# Fitting a minibinder to the molybdopterin synthase sulfur carrier subunit

The surface this binder covers lies on the bacterial molybdopterin synthase sulfur carrier subunit. Its strands present hydrophobic side chains and a histidine, bordered by loops and a short helix bearing an arginine. The binder, an 80-residue miniprotein, meets it mainly with four strands.

Target sequence: MGPAPTITIHVPGPLRTYCAGAAQLSISAHTVRAALEDLEWSQSALYRNVCDETGTLRRHLNVFVNADNVRDLDGIDTTLTPGDVLTILPAVSGG

Starting binder: DIFEEIIRSIKDEVRRHFIEDSGEKYFTLEYIDENGNKILVNFDYDEDDDTVEVVFLFKDTNSIEVVYFPYDDFIKLINQ

The predicted pose of the binder on its target:
């Protein structure tokens, strides 16, 4: 396994209070799961608002790798590539 | 520009969320272009900067774009 790729997490505005106002975070991780585990230690308040106690993404949130929803891929086991952007967004509002 | 055109295409839904219903200043909508491609559009008002941050997720190119509008310009755009 080579070195973990460096990726960017785009933090939604309502959650920035949990990471000192940062709009984006830089993390090195091979998978979405590893990125979330890094947040658990490095930005624990943010993590608790993104994941529940079981480590599962909260149902009202989606995580995208670039423009692909991880729920349509391998979930949190989705593999990351250098320069990927993880974006945390609320579930799409219906009409 | 393409970003303004997308927002204008869904402006009624944007006004409904941003101004009319709960005054929700953070929400995601979708736009479907002429070819059936979905574009997710997230809106986030930053009251400290008085700007609206709009995040576009373009499924066809697997890309993300972040665009900032001054509040007054954004209001004019969705009220045309």
């Amino acid at each position: 396994m080579g070195p973990a790729p460096t990726i960017t997490i785009h933090v939604p505005g309502p959650l920035r209070t949990y990471c000192a106002g940062a709009a984006q975070l830089s993390i090195s991780a091979h998978t979405v799961r590893a990125a979330l585990e890094d947040l658990e230690w490095s930005q624990s308040a943010l993590y608790r608002n993104v994941c529940d106690e079981t480590g599962t993404l909260r149902r009202h949130l989606n995580v995208f790798v670039n423009a692909d929803n991880v729920r349509d891929l391998d979930g949190i086991d989705t593999t990351l590539t250098p320069g990927d952007v993880l974006t945390i967004l609320p579930a799409v509002s219906g009409g | 520009d393409i970003f303004e055109e997308i927002i204008r295409s869904i402006k009624d839904e944007v006004r409904r969320h941003f101004i009319e219903d709960s005054g929700e200043k953070y929400f995601t909508l979708e736009y479907i272009d002429e070819n059936g491609n979905k574009i997710l559009v997230n809106f986030d008002y930053d009251e400290d900067d008085d700007t609206v941050e709009v995040v576009f997720l373009f499924k066809d190119t697997n890309s993300i774009e972040v665009v900032y509008f001054p509040y007054d310009d954004f209001i004019k755009l969705i009220n045309q």

All structures here are computed, and every outcome comes from comparing modelled interfaces, with nothing measured. Each design is made from the best so far, called the parent.

## Leu57Lys

Does Leu57Lys favour or disfavour binding? It is predicted to disfavour it strongly. Leu57, on the binder's third strand, rests against target Phe64, Ala67 and Leu89. With lysine, no reliable complex emerges, probably because burying a charge in this nonpolar patch is costly.

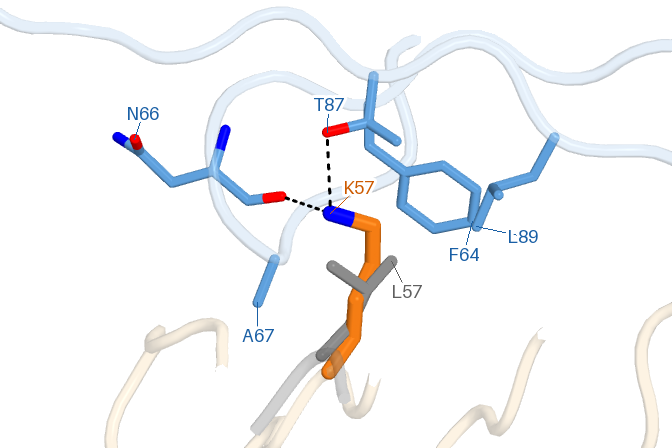
Leu57Lys near target Phe64, Ala67 and Leu89, with the old side chain gray, the new one orange and target residues blue. Only one of the repeated predictions is pictured each time, with dashes for its possible hydrogen bonds; the discussion ignores those that don't recur across predictions.

## Glu30Asp/Leu40Pro/Leu57Tyr

Does Glu30Asp/Leu40Pro/Leu57Tyr make the binder less effective? Yes, far less in the prediction, which cannot place it with confidence. In the parent, Glu30 grazes target Val92, while Leu40 and Leu57 both meet target Phe64. Proline may disrupt the second strand and tyrosine may crowd the patch, but their effects cannot be separated.

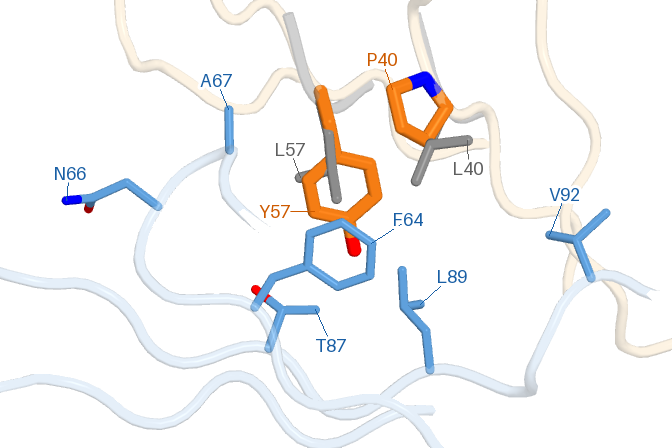
Leu57Tyr and Leu40Pro near target Phe64, Ala67, Leu89 and Val92.

## Leu57His

Does Leu57His help or hurt? It hurts predicted binding badly, leaving the binder's placement uncertain. Like lysine, histidine is more polar than leucine, which suggests that target Phe64 and its neighbours prefer a hydrocarbon partner.

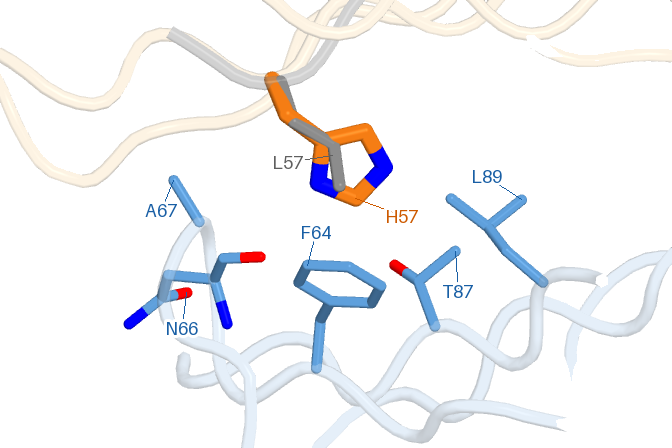
Leu57His near target Phe64, Ala67 and Leu89.

## Ile64Val

Would you expect Ile64Val to help the binder engage? Yes, it is predicted to help, and this design becomes the parent. On the fourth strand, isoleucine touches target Val85 and Thr87; valine keeps Val85 and trades Thr87 for Asn66. Binder Leu57 also loses target Leu89. The shorter side chain, still branched and suited to a strand, may let the surfaces settle together better.

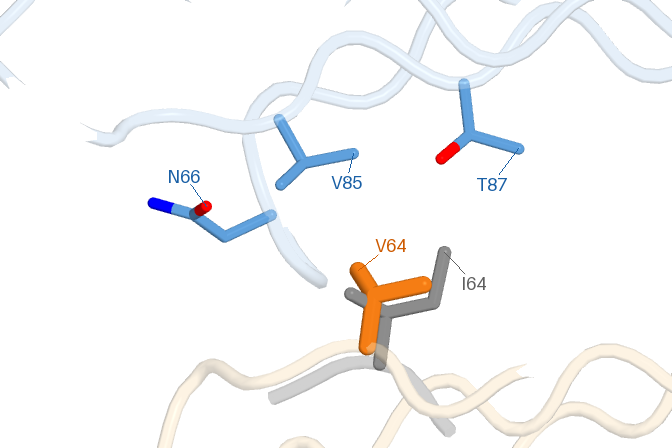
Ile64Val near target Asn66, Val85 and Thr87.

## Phe3Tyr/Tyr26Pro/Val66Ile

Does Phe3Tyr/Tyr26Pro/Val66Ile enhance binding? Yes, modelled binding improves, and all three mutations carry forward. On the fourth strand, Ile66 packs against target His10, which valine only brushes. In a binder loop, Pro26 retains tyrosine's contacts with target Pro14 and Pro90 but loses Pro12. Helical position 3 has no stable contact either way. Longer reach or a stiffer loop could explain the gain, though neither is isolated.

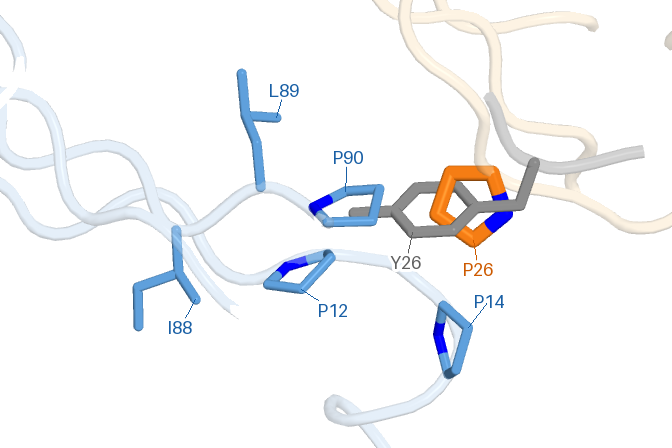
Tyr26Pro near target Pro12, Pro14 and Pro90.

## Asn42Arg/Asp44Arg/Glu53Tyr

Does Asn42Arg/Asp44Arg/Glu53Tyr strengthen or weaken the complex? It greatly weakens the predicted complex, leaving no dependable arrangement. In the parent, Asn42 lies against target Leu89, Asp44 hydrogen-bonds to the backbone of target Gly13, and Glu53 makes a hydrogen bond to target His10 and a salt bridge to Arg16. Removing two acids while adding two arginines plausibly clashes with that positive charge.

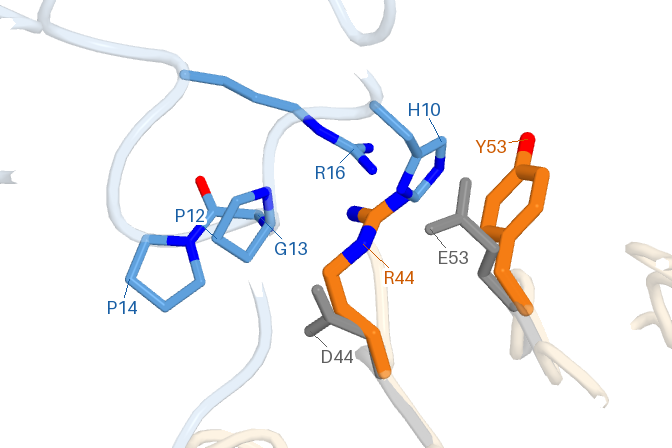
Glu53Tyr and Asp44Arg, laid onto the parent's pose, near target His10, Gly13 and Arg16.

## Lys25Thr/Phe27Asn/Asn62Ser

Is binding favoured or disfavoured by Lys25Thr/Phe27Asn/Asn62Ser? It is heavily disfavoured in the model. Asn62, on the fourth strand, hydrogen-bonds to the backbone of target Ala67, whereas the shorter serine only skims that loop. Position 25 loses a faint contact with target Pro14, and position 27 still grazes Pro90. Binder Pro26 also loses its packing and Asp44 its hydrogen bond, suggesting a wider shift.

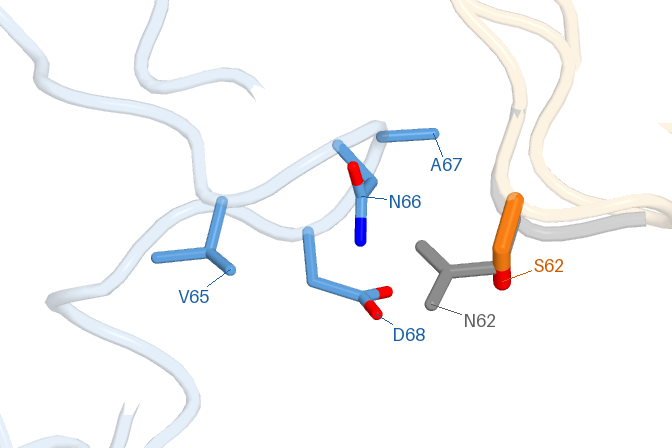
Asn62Ser near target Asn66, Ala67 and Asp68.

## Asn42Ser/Asp49Lys

Does Asn42Ser/Asp49Lys render the binder less effective? No, it is predicted to be more effective, and becomes the parent. Ser42, on the second strand, keeps the contact with target Leu89, and binder Pro26 gains target Pro12. Loop position 49 has no lasting contact before or after. A smaller residue at 42 may fit better, but the charge reversal could also contribute.

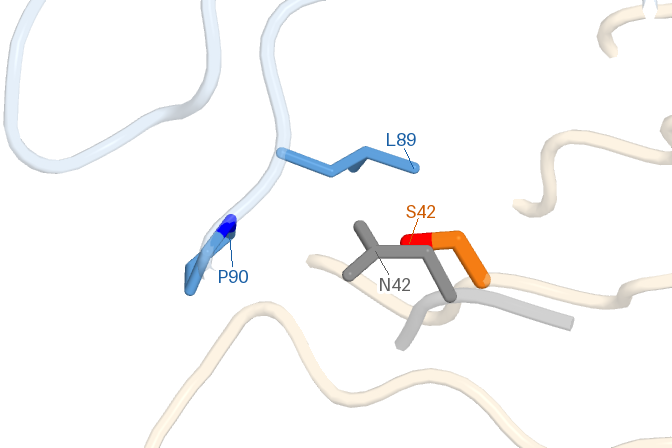
Asn42Ser near target Leu89 and Pro90.

## Phe27Ile/Leu40Ile

Does Phe27Ile/Leu40Ile help or hurt? It hurts computed binding. Position 40 still meets target Phe64, position 27 on the first strand holds no stable contact either way, and binder Val64 regains target Asn66. These contacts do not explain the decline.

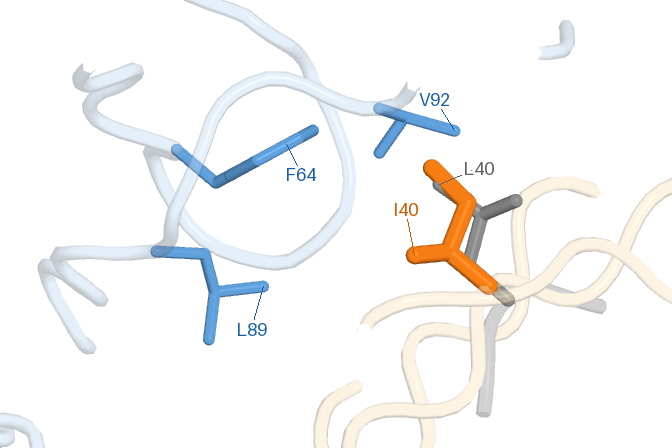
Leu40Ile near target Phe64, Leu89 and Val92.

## Ile10Asn

Should Ile10Asn help the binder engage? No, it is expected to hinder engagement. Neither residue at this site in the first helix steadily touches the target, though binder Pro26 loses target Pro12. A polar replacement may unsettle the binder's own packing.

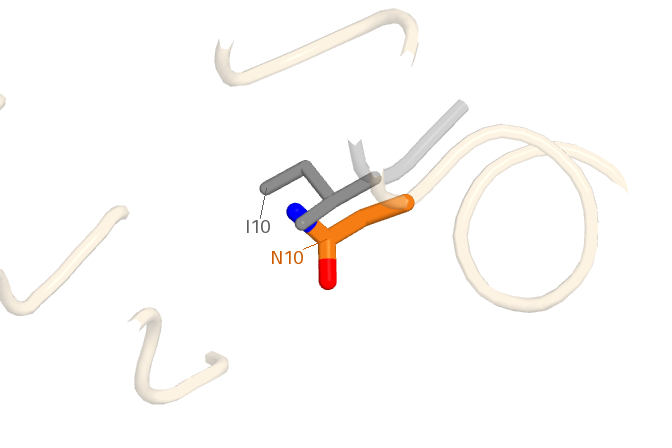
Ile10Asn, with no target residue close enough to draw.

## Glu53Ser

Does the Glu53Ser design enhance binding? No, it sharply reduces predicted binding. Glu53 reaches from the third strand to form a salt bridge with target Arg16, which short, neutral serine hardly touches. Binder Val55 gains contact with target His10, apparently too little to replace the charge pair.

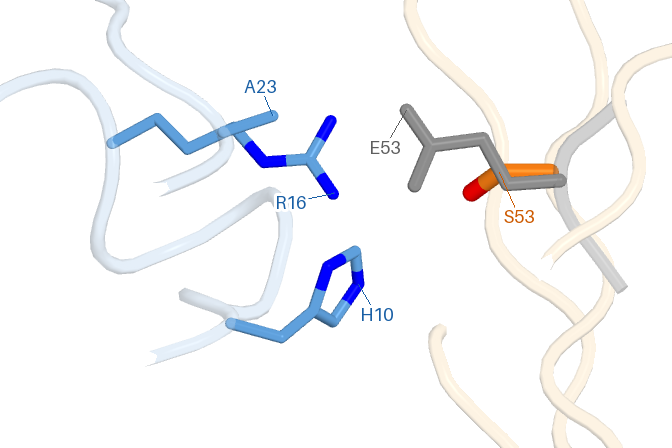
Glu53Ser near target His10, Arg16 and Ala23.

## Glu24Val/Phe27Ile

Does Glu24Val/Phe27Ile strengthen or weaken the complex? It weakens the modelled complex. Neither position holds a steady target contact before or after, but Pro26, between them, loses target Pro12. The mutations may alter how this binder loop is supported.

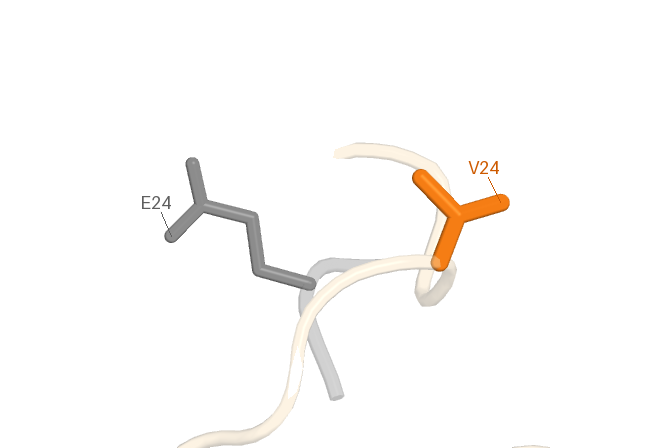
Glu24Val, with no target residue near enough to show.

## Pro26Ile

Does Pro26Ile favour or disfavour binding? It does neither appreciably in the prediction, so the parent stays. Proline touches target Pro12, Pro14, Leu89 and Pro90; isoleucine keeps only Pro14 and Pro90. Nonpolar contact with those two may suffice, so losing Pro12 is by itself a weak explanation for other declines.

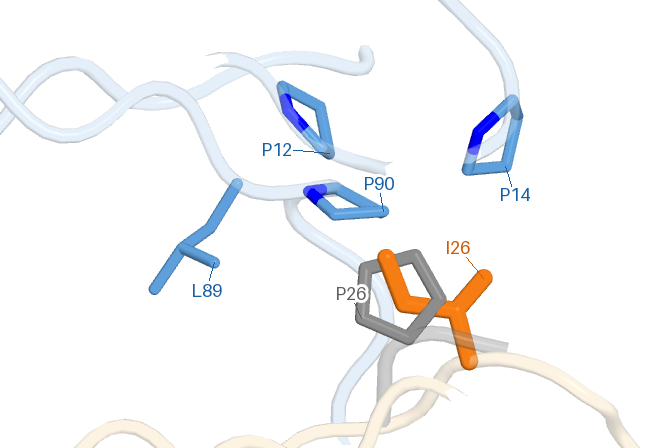
Pro26Ile near target Pro12, Pro14, Leu89 and Pro90.

## Lys25Ser/Ile78Ala

Is the binder less effective with Lys25Ser/Ile78Ala? Yes, it is predicted to be. Position 25 still brushes target Pro14, position 78 has no stable contact either way, and binder Pro26 loses target Pro12. Trimming Ile78 might loosen the second helix's packing, but the contacts leave the cause open.

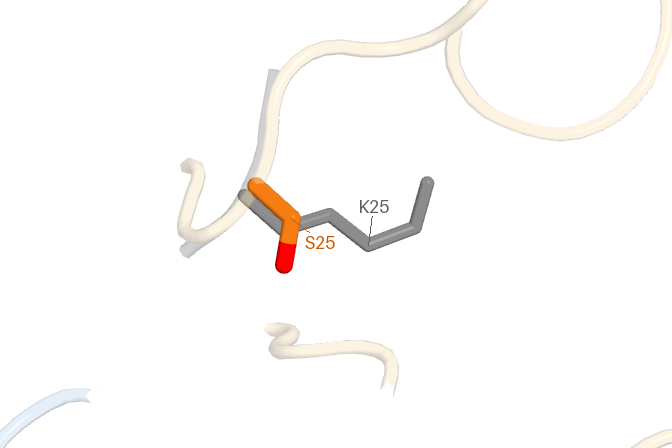
Lys25Ser, with no target residue close enough to draw.

## Asp48Glu

Does Asp48Glu help or hurt? Neither: computed binding is about the same, and the parent is kept. This loop mutation preserves the charge, and neither acid makes a lasting target contact.

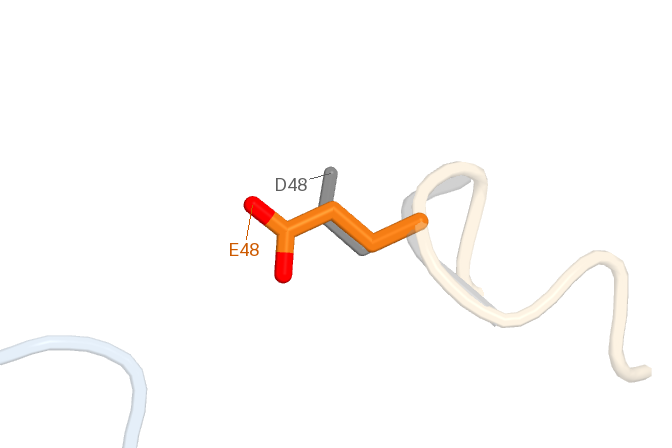
Asp48Glu, with no target residue near enough to show.

## Glu24Val/Lys76Ser

Would you expect Glu24Val/Lys76Ser to aid engagement? No, the model has it hindering engagement. Neither the loop site nor the helical one steadily contacts the target, and binder Pro26 again loses target Pro12. Both designs containing Glu24Val fall behind, which casts suspicion on it, but it is never tested alone.

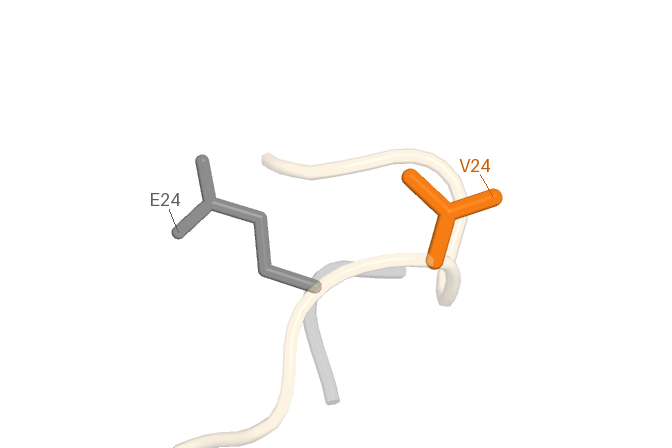
Glu24Val, with no target residue within drawing range.

## Glu53Trp

Does Glu53Trp enhance binding? No, predicted binding falls steeply. Tryptophan spreads over target His10, Val11, Pro12 and Arg16 but gives up the salt bridge, and binder Pro26 loses target Pro12. Since small and large neutral replacements both fare poorly, charge is probably what matters here.

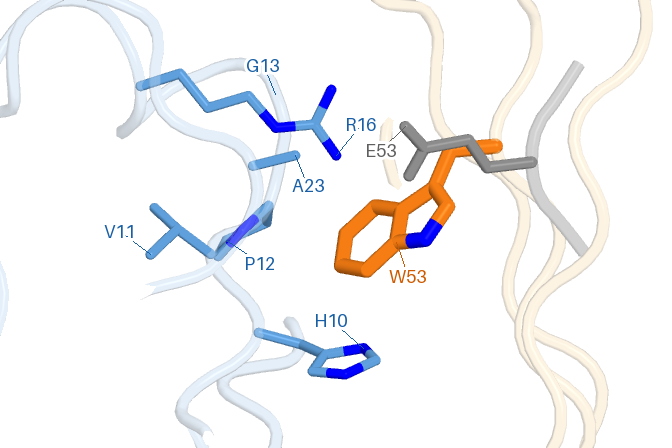
Glu53Trp near target His10, Val11, Pro12 and Arg16.

## What this target asks of a binder

The best design is Phe3Tyr/Tyr26Pro/Asn42Ser/Asp49Lys/Ile64Val/Val66Ile. Its interface is modelled with confidence and predicted to be far better than the starting one.

Final sequence: DIYEEIIRSIKDEVRRHFIEDSGEKPFTLEYIDENGNKILVSFDYDEDKDTVEVVFLFKDTNSVEIVYFPYDDFIKLINQ

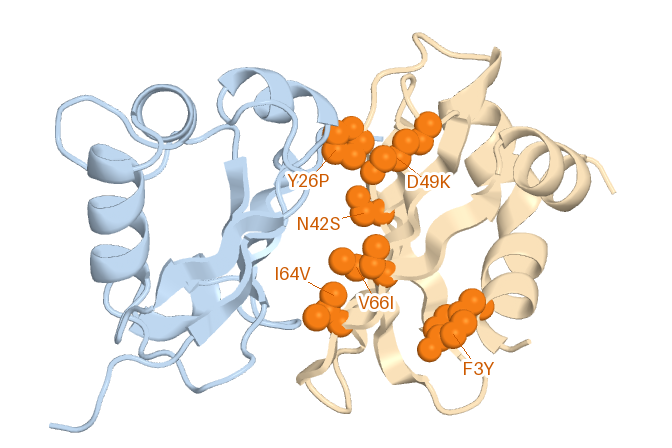
The whole final complex, with the target pale blue, the binder pale orange and side chains that differ from the start as orange spheres.

The predictions favour a hydrophobic centre: binder Leu40 and Leu57 against target Phe64, a compact Val64 against target Val85, and Ile66 against target His10. A nonpolar residue at binder position 26, proline or isoleucine, covers target Pro14 and Pro90, while a small Ser42 fits beside target Leu89. Pro26, Ser42 and Ile66 each arrive alongside other mutations, so their individual benefit is uncertain.

Around that centre, the predictions favour glutamate at binder position 53 paired with target Arg16. The best design also keeps Asp44 and Asn62 hydrogen-bonded to the target backbone at Gly13 and Ala67. They argue against polar or charged residues at 57, against trading the salt bridge at 53 for bulk, and, more tentatively, against proline in the second strand or the loss of hydrophobic residues from the binder's helices.